# Fitting a nanobody to the phosphatase SixA

An arginine on a helix sits at the heart of this site on SixA, a phosphohistidine phosphatase from Oceanospirillaceae, with an aspartate to one side and a strand edge to the other. Structures and binding changes here are all computational predictions, with no measurement to confirm them.

Target sequence: MKVYFMRHGEASWKALTDADRPLTDNGVVRLRATLLANAERMQDIDHILHSPYLRAVQTARLAADVLAVKSLSDDARWTPDCDPQQALETLESFSDKTILVVTHNPLVSQLVGGFCGTGVEPFDTGTLACVEADWPAMGLGTLRWKS

Starting nanobody: EVQLLESGGGLVQAGDSLRLSCAASGRVGYLMGIGWFRQAPGKEREFVAAIDWLGGNTYYADSVKGRFTISRDNAKNTVYLQMNSLKPEDTAIYYCAASRDYYVDKFYEEKLYNYWGQGTQVTVSS

Modelled complex:
Amino acid sequence: MKVYFMRHGEASWKALTDADRPLTDNGVVRLRATLLANAERMQDIDHILHSPYLRAVQTARLAADVLAVKSLSDDARWTPDCDPQQALETLESFSDKTILVVTHNPLVSQLVGGFCGTGVEPFDTGTLACVEADWPAMGLGTLRWKS
Amino acid sequence: EVQLLESGGGLVQAGDSLRLSCAASGRVGYLMGIGWFRQAPGKEREFVAAIDWLGGNTYYADSVKGRFTISRDNAKNTVYLQMNSLKPEDTAIYYCAASRDYYVDKFYEEKLYNYWGQGTQVTVSS
């Protein structure tokens, strides 16, 4: 499998709850630039899996538009405070696929670090990473690039 | 916590036109698409049309293609179903439905849709 991990873009604090925080205009502009710059090496994505939080929904829709992905779903196991092991288990049904996962810190940094055996892998908002593995289990991933 | 309210149903004669509205409220920013389904008395509920929130692509059942047009007003969070050349077999309760998920090949499946309106009656007399 090939898995791209993306931390959502810059988000506004103008919201009633954390889950409802939308992307800022600057966040959208920077996300689009990052996605366009990497689009050629991100071909043939079968599915986008994303957190149900609004900033991840908006990031996933933008990624689907730029990368021409025609399949998206959410999963609550990709919210910020979820267990990295449980989140990684959601990828078992995609073991023969190429997918993009849109999620949050601290989860993404802990998960990618554990998946690739590198400790904690730093992600800023909009950071994108490519991981290859035969199976989605801790220590079995190879970090190919980060942008 | 999306709420959908259908309106515009009624009694019309064969050959007439009718426009249905589906107003979405609540957490509408989470939606990936809205569709219309219909159920005639004694029949299974069937897909009619859908529009997505990505590129605004539209999808139609074969039975309505060329007669019905789905469209969206983003400013009002409202989806419209323009129904032209109505036939008695179009008589049904019409339901608006909304999804947080997007699968281009599964928009006709009821299981894709997380939120449902209460329905609006359309009756086409001969």

Numbering runs sequentially along each chain, without an antibody scheme. The binder's CDR1 loop meets the target's Arg61 and Asp20, CDR2 reaches Ala64, and CDR3 follows the stretch from Lys70 to Asp74. Each round changes the reference, the best design so far. Changed residues always belong to the binder, and their contact partners to the target.

## Round 1: Met32→Leu

Met32 in CDR1 rests against the target's Arg61 and Leu72. Met32→Leu is predicted to give a poorer binder than the reference. No reliable pose emerges, so we can only guess that branched leucine fits less well than flexible methionine.

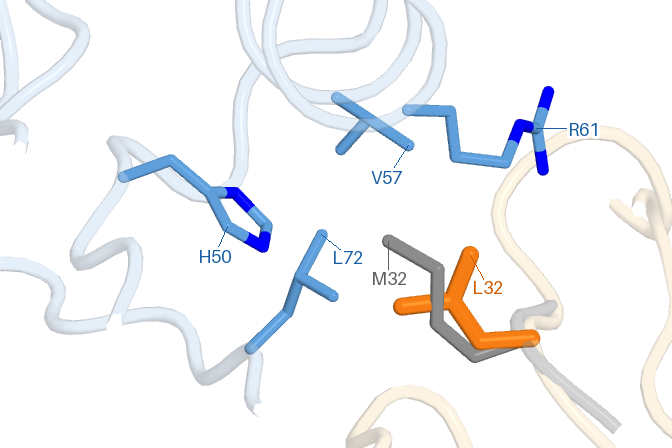
Met32→Leu laid onto the reference pose near Arg61 and Leu72, with the old side chain gray, the new one orange and target residues blue. The close-ups each come from a single predicted structure, whose polar contacts are dashed; only those that persist from model to model count as bonds in the text.

## Round 2: Asp101→Asn + Lys111→Ser

Asp101 in CDR3 touches Ser73 and hydrogen-bonds to the backbone of Asp74, bringing like charges close. Lys111 has no lasting contact. The pair is predicted to improve binding greatly, and becomes the reference.

Asn101 keeps the Ser73 contact but loses the hydrogen bond, Ser111 stays unengaged, and the binder's Leu54 gains contact with Arg61. Relief of charge repulsion is the natural explanation, though neither change is tested alone.

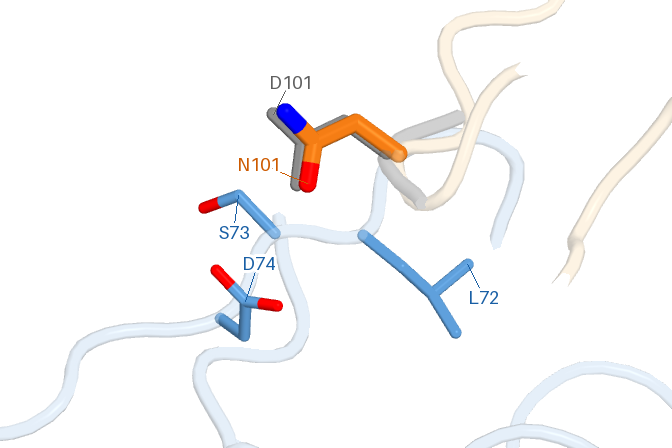
Asp101→Asn beside the target's Ser73 and Asp74.

## Round 3: Tyr102→Ile

Tyr102 lies against Lys70 and Leu72 and pairs its backbone with that of Leu72. In a word, the prediction for Tyr102→Ile is neutral, so tyrosine stays.

Isoleucine keeps the backbone pairing but gives up the packing, and the binder's Val104 loses its backbone bond to Lys70. The contacts do not explain why these losses cost so little.

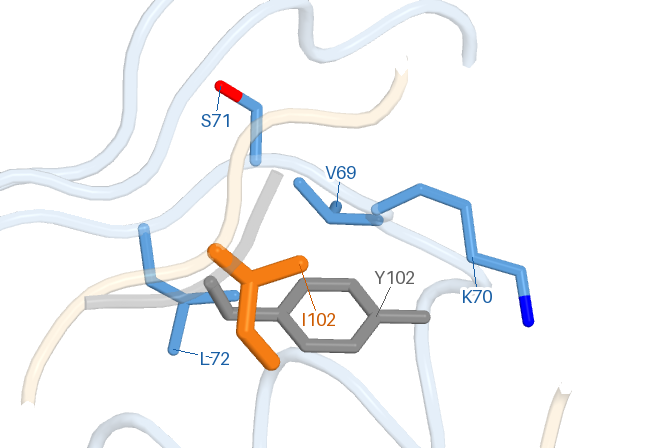
Tyr102→Ile along the target's Lys70, Ser71 and Leu72.

## Round 4: Arg27→Lys + Gly29→Arg + Tyr30→Glu

Arg27 forms a salt bridge with Asp20, and Gly29's backbone bonds to Arg61. Tyr30 hydrogen-bonds to Asp20 and the Ala19 backbone while covering the target's Tyr53, Leu54 and Val57. This variant is expected to be a far poorer binder than the reference.

Lys27 keeps the bridge, and Arg29 keeps the backbone bond and touches the target's Leu54. Glu30 loses the tyrosine's contacts and puts negative charge near Asp20, making it the leading suspect.

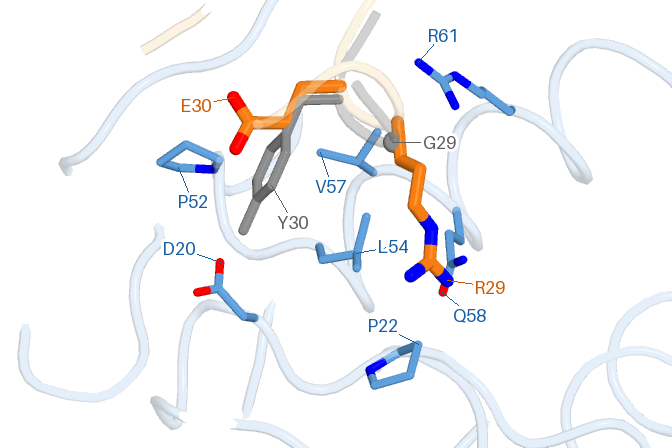
Tyr30→Glu and Gly29→Arg near the target's Asp20, Leu54 and Arg61.

## Round 5: Arg27→Lys + Tyr102→Arg

Arg27 pairs with Asp20, and Tyr102 sits on Lys70 and Leu72. Changing both is predicted to impair binding.

The salt bridge survives, and Arg102 keeps the tyrosine's contacts while adding hydrogen bonds to the Val69 and Lys70 backbones. However, the binder's Leu31 and Val104 lose their backbone bonds to Arg61 and Lys70. Local gains may come at the expense of how the loops sit overall.

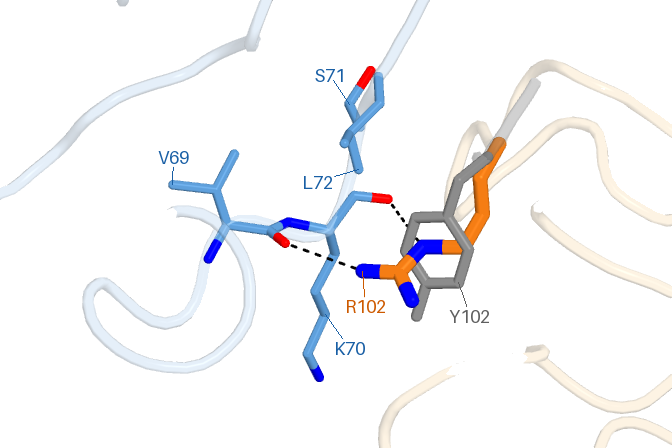
Tyr102→Arg beside the target's Val69, Lys70 and Leu72.

## Round 6: Val104→Asp

Val104 meets Lys70 through both packing and a backbone hydrogen bond. My one-word summary of the prediction for Val104→Asp is worse.

Aspartate keeps both interactions but forms no salt bridge with the lysine. It may pay for shedding water without gaining a charged partner, since much of a lysine side chain is hydrocarbon.

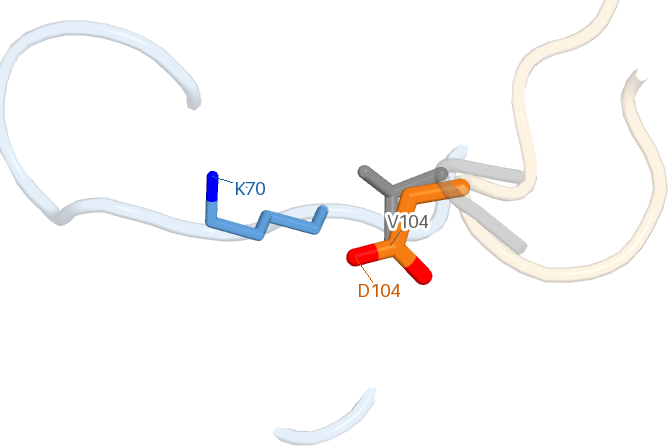
Val104→Asp next to the target's Lys70.

## Round 7: Tyr30→Thr + Leu31→Ile + Tyr102→Leu

Tyr30 spans the patch from Ala19 and Asp20 to Val57, Leu31's backbone bonds to Arg61, and Tyr102 lies on Lys70 and Leu72. The result is modelled as a better binder than the reference, and replaces it.

Ile31 and Leu102 preserve their predecessors' contacts, while Thr30 only grazes the target's Pro52, Leu54, Val57 and Arg61. Lost contacts do not explain a gain, though a smaller residue at 30 may let CDR1 settle more comfortably.

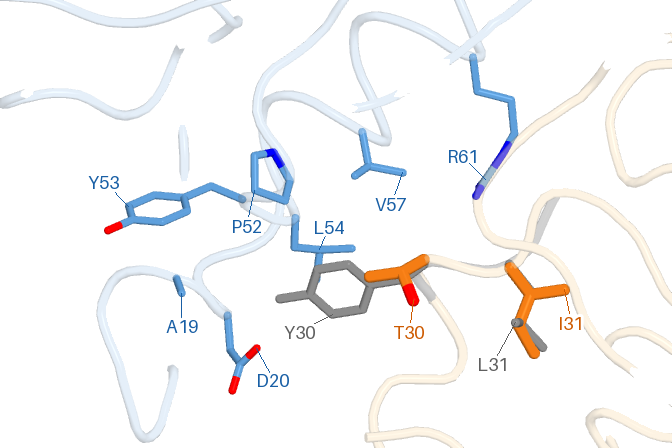
Tyr30→Thr and Leu31→Ile near the target's Asp20, Val57 and Arg61.

## Round 8: Gly29→Ala + Val104→Thr

Gly29 offers its backbone to Arg61, and Val104 leans on Lys70. Together these changes are expected to weaken binding.

Both contacts persist, leaving the cause unclear. Alanine may restrict a backbone shape that glycine allows, or threonine may be too polar at 104, as aspartate seemed to be.

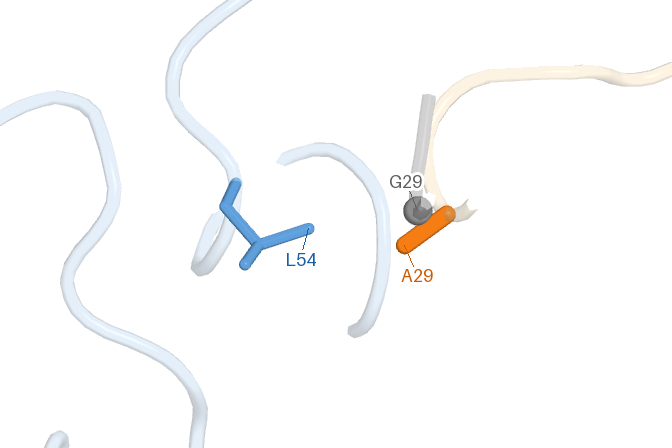
Gly29→Ala beside the target's Leu54.

## Round 9: Leu102→Tyr

Leu102 contacts Lys70 and Leu72 and pairs with the Leu72 backbone. Summed up in a word, Leu102→Tyr is predicted to be better, and it becomes the reference.

Tyrosine makes the same contacts. Elsewhere in the binder, Tyr103 trades a hydrogen bond to Ser73 for packing on Ser71, and Met32 leaves Leu72. The ring may seat CDR3 better, although isoleucine matched it in an earlier background. This reversal also suggests that round 7's gain came from CDR1.

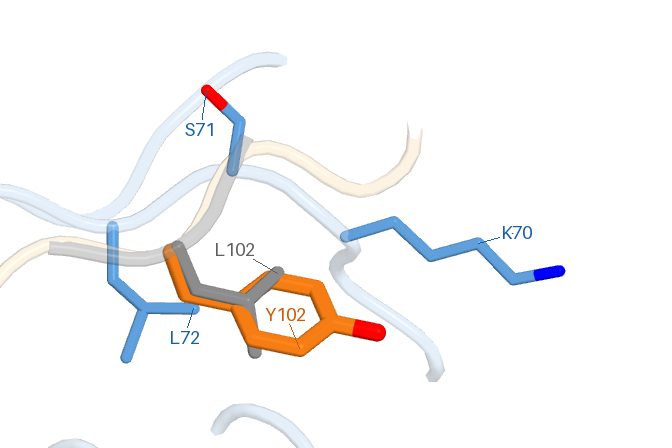
Leu102→Tyr against the target's Lys70, Ser71 and Leu72.

## Round 10: Thr30→Arg + Tyr103→Asp

Thr30 brushes Pro52, Val57 and Arg61, while Tyr103 rests on His47 and Ser71. Here the prediction is a much poorer binder than the reference.

Arg30 bridges to Asp20 and bonds to the Ala19 and Pro52 backbones, but the binder's Arg27 loses the bonds it now makes to those same backbones. Asp103 scarcely reaches Lys70 and Ser71, and Asn101 loses its regained bond to the Asp74 backbone. The arginines plausibly compete for one site while CDR3 loses aromatic support.

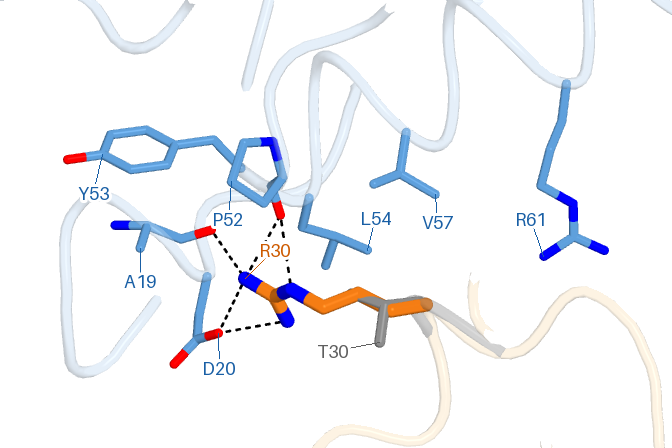
Thr30→Arg near the target's Ala19, Asp20 and Pro52.

## Round 11: Leu54→Ser + Tyr103→Phe

The binder's Leu54, in CDR2, covers Arg61 and Ala64, and Tyr103 contacts His47 and Ser71. The pair is predicted to reduce binding.

Phe103 keeps the ring's contacts, whereas Ser54 makes no stable ones, though the binder's Met32 and Trp53 now lean on Arg61. Lost hydrophobic cover on the helix seems the likelier cause, but the missing hydroxyl could also matter.

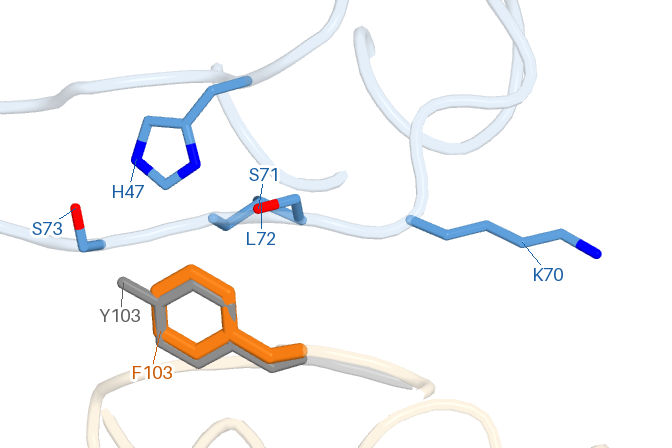
Tyr103→Phe beside the target's His47 and Ser71.

## Round 12: Leu54→Met + Tyr102→Asp + Tyr103→Trp

The binder's Leu54 sits on Arg61 and Ala64, Tyr102 on Lys70 and Leu72, and Tyr103 on His47 and Ser71. If I had to sum up the prediction, it would be much worse.

The variant has no dependable pose to inspect. Charge against the target's Leu72 or excess bulk at 103 could be responsible, and methionine's part is unknown.

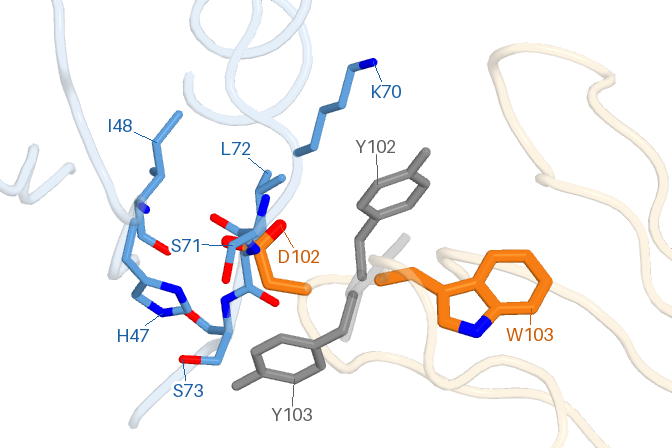
Tyr102→Asp and Tyr103→Trp laid onto the reference pose near the target's His47, Lys70 and Leu72.

## Round 13: Ile31→Leu + Trp53→Leu

Ile31's backbone bonds to Arg61, which Trp53 only skims. This variant is expected to be on par with the reference, which stays.

Both leucines make backbone bonds to Arg61, while the binder's Gly29 loses its own. Thr30 settles on Val57 and Met32 on Arg61. These exchanges may cancel, and neither original side chain appears essential.

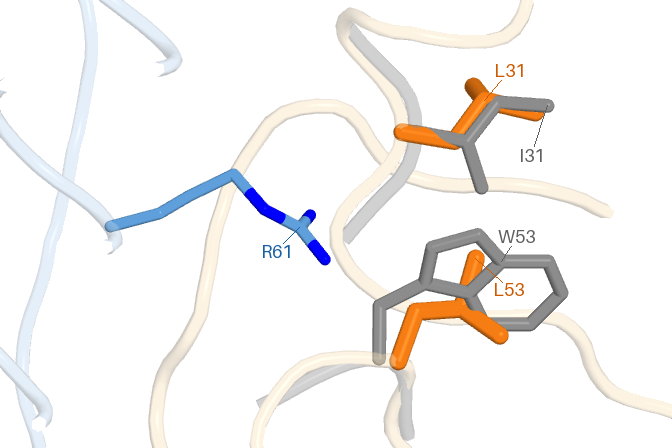
Ile31→Leu and Trp53→Leu around the target's Arg61.

## Round 14: Gly29→Leu + Tyr102→Ile

Gly29 holds Arg61 through its backbone, and Tyr102 lies across Lys70 and Leu72. The combination is predicted to impair binding severely.

Leu29 keeps the bond and touches the target's Leu54, while Ile102 retains only the Leu72 contacts. The binder also loses Leu54's packing on Arg61, Tyr103's on Ser71 and Val104's backbone bond to Lys70. Since Ile102 was tolerated earlier, bulk at 29 may be shifting the binder, though the background differs.

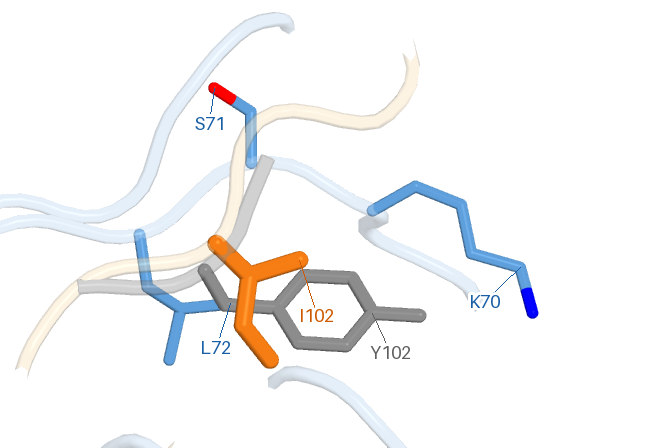
Tyr102→Ile beside the target's Lys70 and Leu72.

## Round 15: Arg100→Ser + Tyr102→Ile + Val104→Thr

Arg100 forms a salt bridge with Asp74, Tyr102 contacts Lys70 and Leu72, and Val104 grips Lys70. In brief, the predicted binding is far worse.

No pose can be trusted here. Serine cannot replace the salt bridge, and that loss may compound weaker packing along the strand.

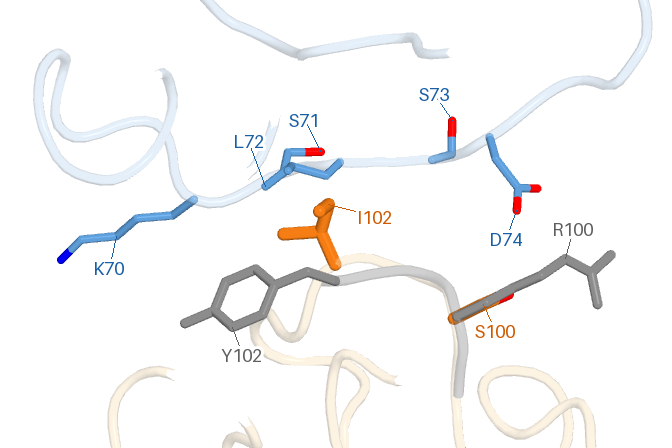
Tyr102→Ile and Arg100→Ser laid onto the reference pose along the target's Lys70 to Asp74.

## The resulting design

The best design comes from round 9 and carries Tyr30→Thr + Leu31→Ile + Asp101→Asn + Lys111→Ser. It has a confidently modelled interface and is predicted to bind far better than the start.

Final nanobody: EVQLLESGGGLVQAGDSLRLSCAASGRVGTIMGIGWFRQAPGKEREFVAAIDWLGGNTYYADSVKGRFTISRDNAKNTVYLQMNSLKPEDTAIYYCAASRNYYVDKFYEESLYNYWGQGTQVTVSS

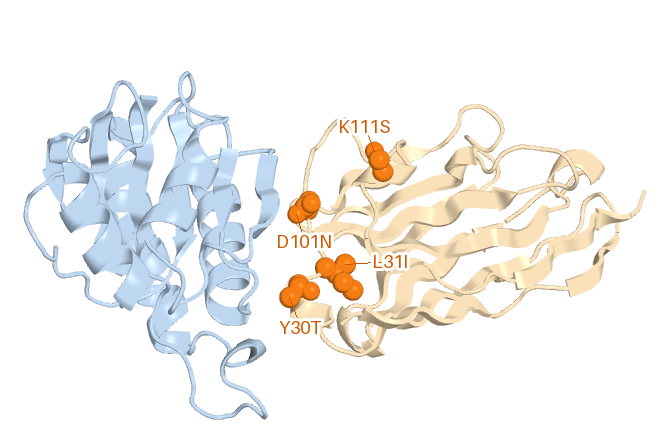
The whole complex, with the target pale blue, the binder pale orange and side chains that differ from the start as orange spheres.

## What this target wants

Along the target's strand, the predictions favor a CDR3 with Arg100 paired to Asp74, neutral Asn101 beside it, tyrosine at 102 over Lys70 and Leu72, an aromatic ring at 103 against His47 and Ser71, and nonpolar Val104 on Lys70. The backbone at 102 and 104 pairs with the target as well.

Around the target's Arg61, they favor backbone hydrogen bonds from the binder's Gly29 and residue 31, a small neutral residue at 30, methionine at 32 and hydrophobic leucine at 54. The binder's Arg27 serves Asp20 and the Ala19 and Pro52 backbones.

The predictions argue against acidic residues near the target's Asp20 or Asp74 or at binder positions 102 to 104, a second arginine competing with Arg27, and any side chain at 29. Many of these preferences rest on combined changes and remain tentative.